# Shaping a minibinder for an AmiR N-terminal domain-containing protein

Our target is an AmiR N-terminal domain-containing protein from Alphaproteobacteria.

Target sequence: MSARRRRPLAEWHAVVLHRPHPAADALVRQLERLRITTRLVWPELTAAEASADVVFFDADMGYDGQFPWPAGHAPMPLVALIGSEAPGRVEWALAQGSDAHLLKPIGSAGVYSAILIAAHGFAARSPRPRRSAIWKAGCVAVRTWFAPWST

Starting minibinder: MLEELGRKLRRQALRLLYVVVYGVGPEGEVFDGSEEDLDKLADDYQDSMEKTVRDYLKENGYSRREIRRHVRRFRRQFRPMRRYLRKIVRQ

Every structure and binding effect here is computed, not measured.

## The binder's first and third helices

We begin with three swaps in the binder: Arg10→Tyr, Val21→Asp and His70→Met. Arg10 lies against the target's Val142 and Phe146, hydrogen-bonding to the latter's backbone. Val21 meets target Arg131, and His70 rests on target Trp149.

The sequence containing these swaps is predicted to bind far more loosely. No reliable bound arrangement emerges, so contacts cannot tell us why.

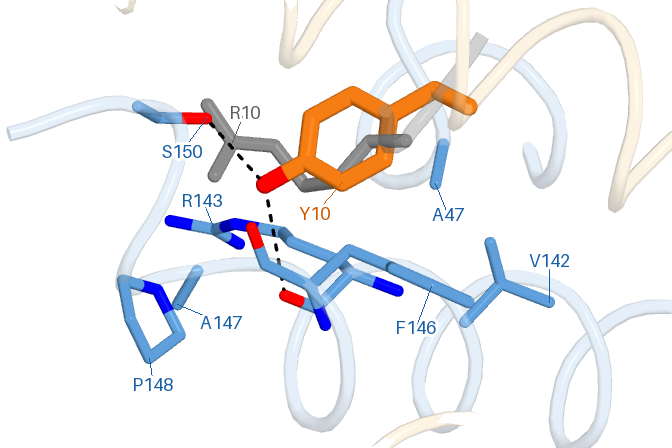
Binder Arg10→Tyr, with the old side chain in gray, the new in orange, and target residues including Val142 and Phe146 in blue. The close-ups each come from a single predicted structure, whose polar contacts are dashed; only those that persist from model to model count as bonds in the text.

Back on the starting design, we try Leu14→Tyr, Val24→Phe and Gln77→Met. Leu14 sits among the target's Ala47, Ala50, Trp135 and Cys139. Val24, in a loop, grazes target Pro70, while Gln77 hydrogen-bonds to target Trp149 and the Trp145 backbone.

In this binder, the swaps reduce predicted binding. Both new rings reach more of the target, but Met77 gives up the glutamine's hydrogen bonds, and binder Arg10 loses its bond to target Phe146. Those losses may outweigh the added packing.

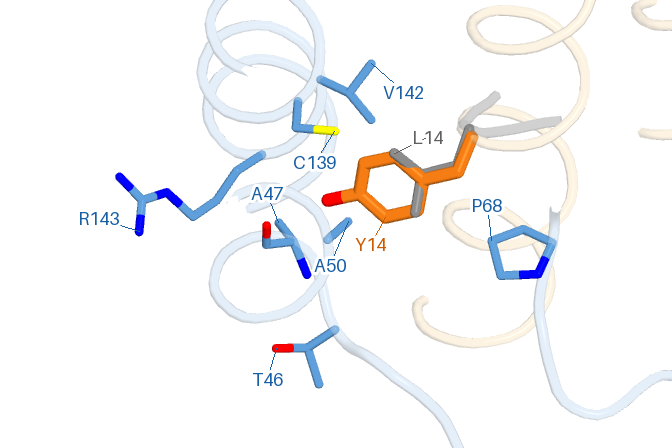
Binder Leu14→Tyr among target Ala47, Ala50, Pro68 and Cys139.

Next come Tyr18→Phe, Val21→Ile and Gln77→Asp. Tyr18 nestles among the target's Trp69, Pro70, Pro75 and Trp135 and hydrogen-bonds to its His73 backbone. Val21 touches target Arg131, and Gln77 engages target Trp145, Phe146 and Trp149.

Together, these swaps are expected to favor complex formation, and we carry all three forward. Phe18 keeps the ring packing without the hydrogen bond, Ile21 extends to target Ile134 and Trp135, and Asp77 retains a bond to target Trp149. A fuller nonpolar fit around that Trp135 is a plausible reason, though we cannot credit any single swap.

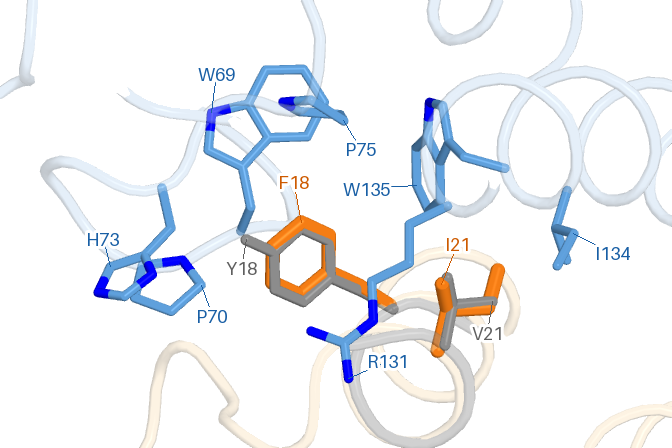
Binder Tyr18→Phe and Val21→Ile with target Trp69, Pro75, Ile134 and Trp135.

## Around the target's Pro70 and Val142

Now take Val24→Met alone. This loop valine only brushes the target's Pro70 and His73.

With this swap, computed affinity holds about level, so valine stays. Methionine does settle against target His73, but contact at this edge seems to be worth little.

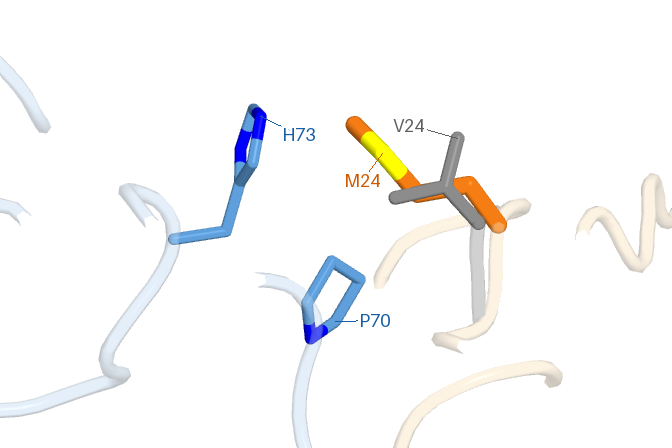
Binder Val24→Met beside target Pro70 and His73.

This round pairs Ala13→Tyr with Arg73→Gln. Ala13 faces the target's Val142 and Phe146, while Arg73 lies on target Trp149 and bonds to the Pro148 backbone.

The binder with this pair is a comparable predicted hit to the best design so far, and we keep neither swap. Tyr13 touches target Val142 and Trp145, and Gln73 stays on target Trp149. Binder Leu2 and Leu9 gain packing while Leu14 loses some, so the changes may cancel.

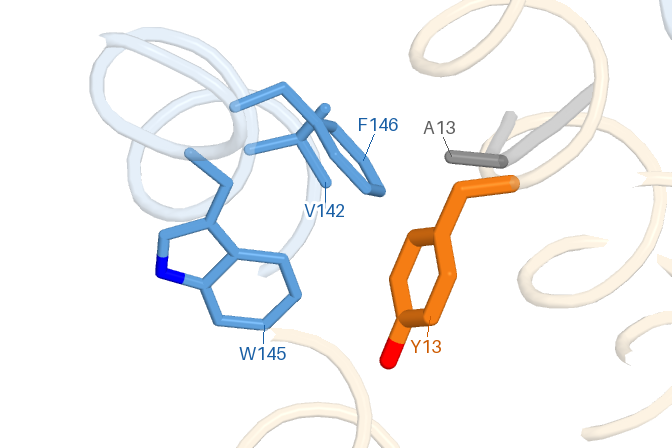
Binder Ala13→Tyr near target Val142, Trp145 and Phe146.

What about Arg10→Met with Phe18→Trp? Arg10 currently contacts the target's Val142, Phe146 and Ser150, and Phe18 occupies the patch around target Trp69 and Trp135.

When introduced into this binder, the pair impairs modelled binding. Trp18 finds no new partners, Met10 shifts toward target Thr46 and Ala47, and binder Arg11 loses bonds to the target backbone. Perhaps the larger ring, or the lost hold on target Phe146, unsettles the first helix.

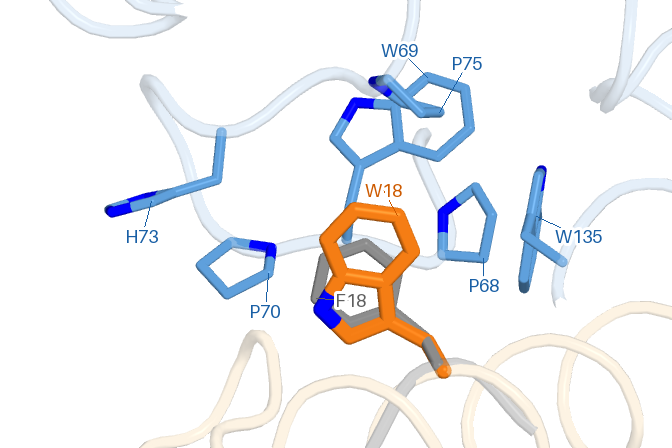
Binder Phe18→Trp amid target Trp69, Pro70, His73, Pro75 and Trp135.

## The target's loops, from Glu44 to Trp149

We turn to Arg11→Phe. The arginine forms a salt bridge with the target's Glu44 and hydrogen-bonds to its backbone at Gly65, Gln66 and Phe67.

The sequence containing Phe11 is predicted to bind more tightly, and it becomes the best design so far. The ring lies against target Glu44, Gln66, Phe67 and Pro68. Polar contacts must compete with water, so covering this loop with a flat, nonpolar face may repay more than the salt bridge and hydrogen bonds do.

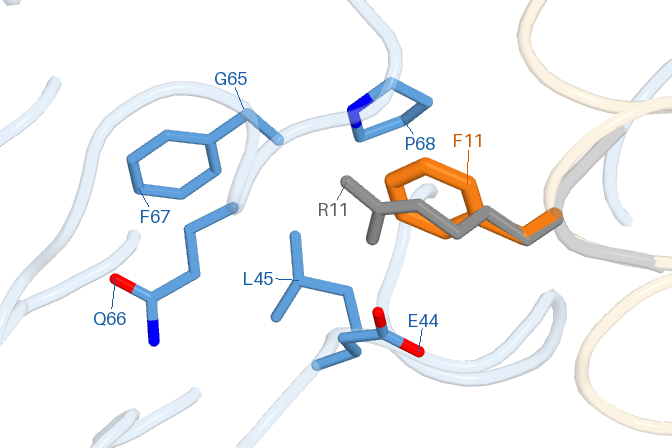
Binder Arg11→Phe with target Glu44, Gln66, Phe67 and Pro68.

On the binder's third helix, we try His70→Gln, replacing a ring that leans on the target's Trp149.

In this binder, the swap leaves predicted binding essentially unaltered, and it is not kept. Glutamine hardly reaches the tryptophan, which suggests that the histidine's contact contributes little.

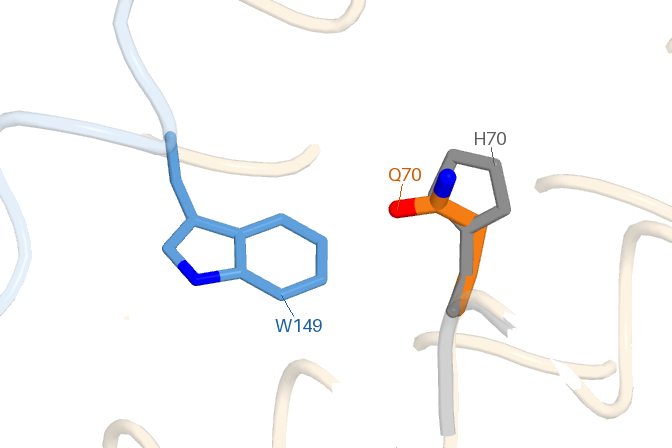
Binder His70→Gln next to target Trp149.

Our next pair is Ile21→Glu and Pro26→Gln. Ile21 covers the target's Arg131, Ile134 and Trp135, and Pro26, in a binder loop, meets target Pro70.

These swaps are predicted to disfavor complex formation strongly. Glu21 keeps only target Ile134 and forms no salt bridge with the nearby Arg131. Gln26 finds target Trp69 and the Phe67 backbone, while binder Tyr22 loses target Pro75. A charge on a nonpolar patch is probably costly, and removing proline may also loosen the loop.

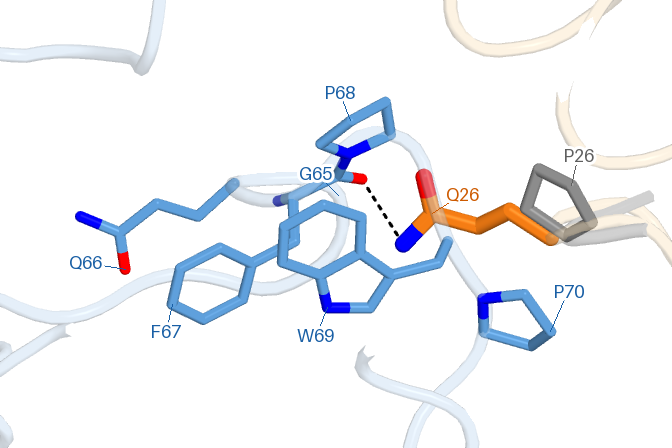
Binder Pro26→Gln alongside target Phe67, Trp69 and Pro70.

Now His70→Gln returns, accompanied by Pro80→Lys. His70 touches the target's Trp149, and Pro80, within the third helix, touches target Trp145.

As a result of the pair, computed affinity increases, and both swaps go forward. Gln70 now hydrogen-bonds to target Trp149, which binder Leu2 and Glu3 also engage, while Lys80 scarcely contacts target Trp145. Since Gln70 alone makes little difference, Lys80 seems to matter, by itself or in combination. Proline interrupts a helix's backbone hydrogen bonding, so the benefit may be a better-formed helix.

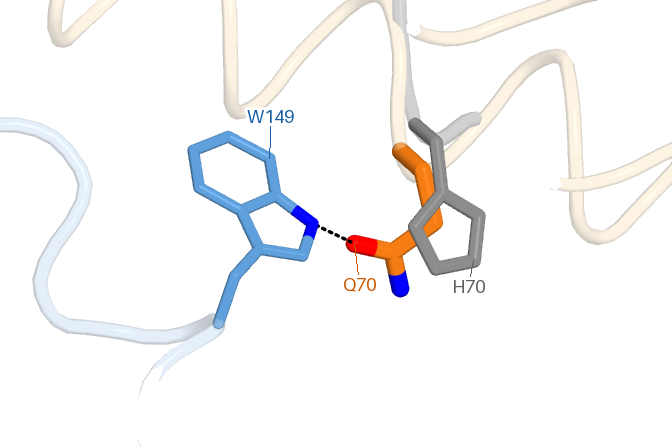
Binder His70→Gln and target Trp149.

## Along the target's Arg130 to Thr151

We next combine Ile21→Val, Gln70→His and Met81→Leu. Ile21 spans the target's Arg131, Ile134 and Trp135, Gln70 bonds to target Trp149, and Met81 lies across target Trp145 and Phe146.

The binder with this trio is a weaker predicted hit than the best design so far. Val21 falls short of target Trp135, and His70 trades the hydrogen bond for packing, while Leu81 keeps the methionine's partners. The reversions could explain the drop, but this round cannot separate them from the leucine.

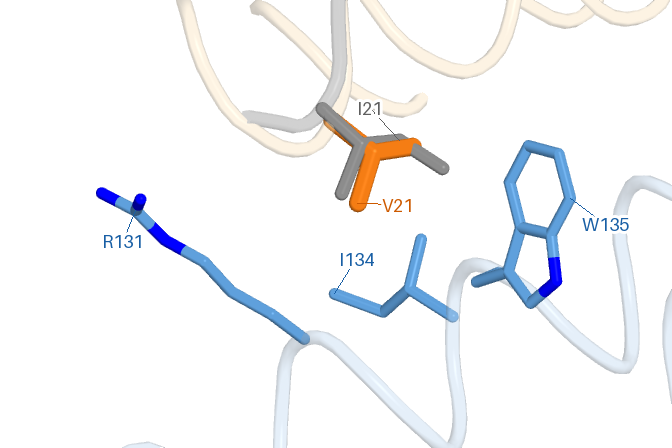
Binder Ile21→Val beside target Arg131, Ile134 and Trp135.

Consider Leu9→Phe with Gln91→Arg. Leu9 sits against the target's Phe146 and Trp149, and Gln91, at the binder's tail, hydrogen-bonds to target Arg130.

Introduced together, they impair predicted binding. Phe9 has the same partners as leucine, but binder Met49 loses target Phe146, possibly through crowding. Arg91 drops the bond to target Arg130, whose like charge may repel it.

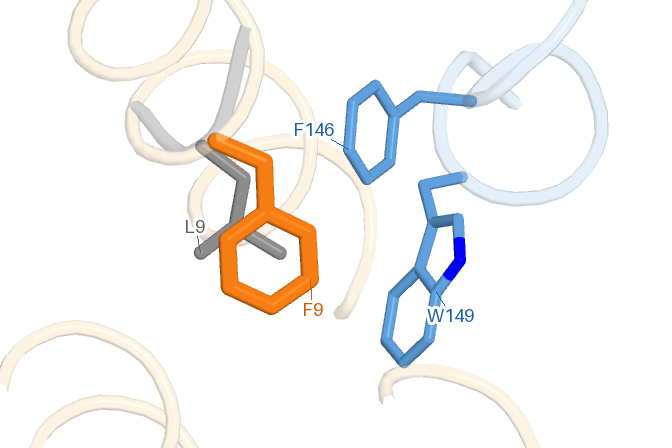
Binder Leu9→Phe with target Phe146 and Trp149.

This round brings Glu3→Asp, Leu14→Arg and Tyr84→Phe. Glu3 pairs backbone to backbone with the target's Trp149. Leu14 is surrounded by target Ala47, Ala50, Pro68, Trp135 and Val142, and Tyr84 covers target Gly138, Ala141 and Trp145.

This sequence is expected to bind much more loosely. Arg14 bonds to the backbone of target Leu45 but leaves Ala50 and Trp135. Asp3 loses the backbone pairing, and Phe84 loses target Ala141. Placing a charge in a greasy pocket is a likely cost, although all three swaps may contribute.

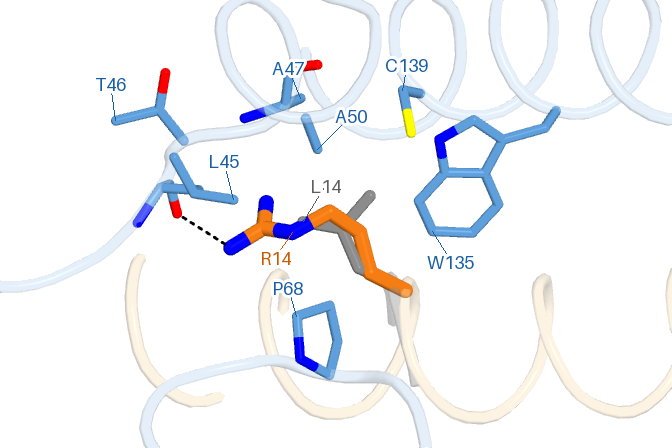
Binder Leu14→Arg among target Leu45, Ala47, Ala50 and Trp135.

Near the binder's amino terminus, we try Leu2→Phe. The leucine rests on the target's Trp149.

In this binder, the swap does not appreciably alter modelled binding, so leucine stays. Phe2 meets the same tryptophan, while binder Glu3 loses its contacts. A ring apparently offers no net advantage here.

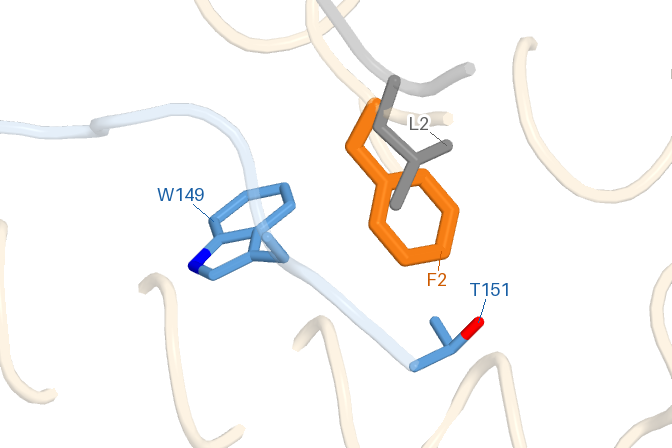
Binder Leu2→Phe near target Trp149 and Thr151.

Then we have Arg73→Trp, where the arginine lies along the target's Pro148 and Trp149.

This swap is predicted to leave complex formation largely unaffected, and we retain arginine. Trp73 makes no lasting contact with the target, so the position is probably peripheral.

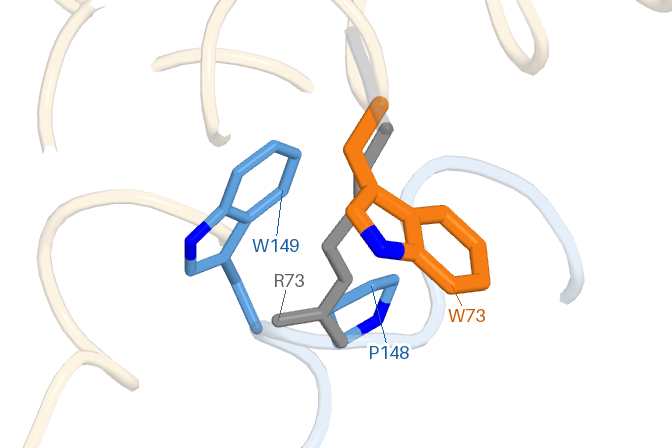
Binder Arg73→Trp with target Pro148 and Trp149.

Now we combine Leu9→Phe, Ala13→Trp and Arg73→Ala. Leu9 contacts the target's Phe146 and Trp149, Ala13 its Val142, and Arg73 its Pro148 and Trp149.

As a result of these swaps, computed affinity decreases sharply. Phe9 keeps its partners, Ala73 loses touch, and Trp13 adds target Trp145 and a bond to the Gly138 backbone. Meanwhile, binder Arg10 loses target Val142 and its bond to Phe146. Since tyrosine at binder position 13 is tolerated in an earlier round, the trouble may be tryptophan's greater bulk, particularly beside Phe9.

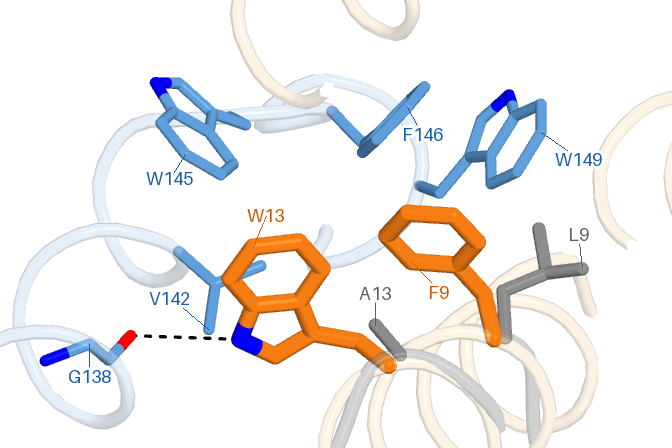
Binder Ala13→Trp and Leu9→Phe with target Gly138, Val142, Trp145, Phe146 and Trp149.

## The whole interface

The best design overall carries Arg11→Phe, Tyr18→Phe, Val21→Ile, His70→Gln, Gln77→Asp and Pro80→Lys. It is predicted to bind far better than the start, with a confidently modelled interface.

Its sequence: MLEELGRKLRFQALRLLFVVIYGVGPEGEVFDGSEEDLDKLADDYQDSMEKTVRDYLKENGYSRREIRRQVRRFRRDFRKMRRYLRKIVRQ

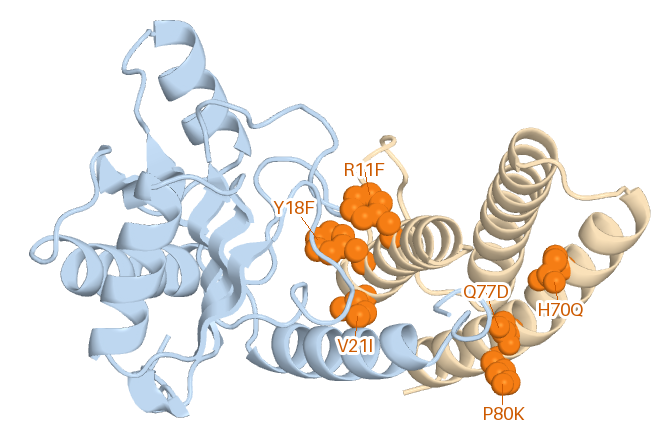
The final complex, with the target in pale blue, the binder in pale orange, and side chains that differ from the start as orange spheres.

So what does this target want? The predictions favor a largely nonpolar face on the binder's first helix. Phe11 covers the target loop around Phe67 and Pro68, while binder Leu14, Leu17, Phe18, Ile21 and Tyr22 gather around target Trp135. That means aromatic rings at binder positions 11 and 18, and aliphatic side chains at 14 and 21.

They also favor enclosing the target's Trp145, Phe146 and Trp149 with the binder's hydrophobic Leu9, Met49, Phe74, Met81 and Tyr84. Binder Arg10, Gln70 and Asp77 supply hydrogen bonds there, and position 80 appears better without proline. Binder positions 2, 24 and 73 look more forgiving.

The predictions argue against charge at binder positions 14 and 21, and against oversized replacements such as Phe9, Trp13, Tyr14 or Trp18. Each of those warnings comes from swaps made in combination, so treat it as an inference.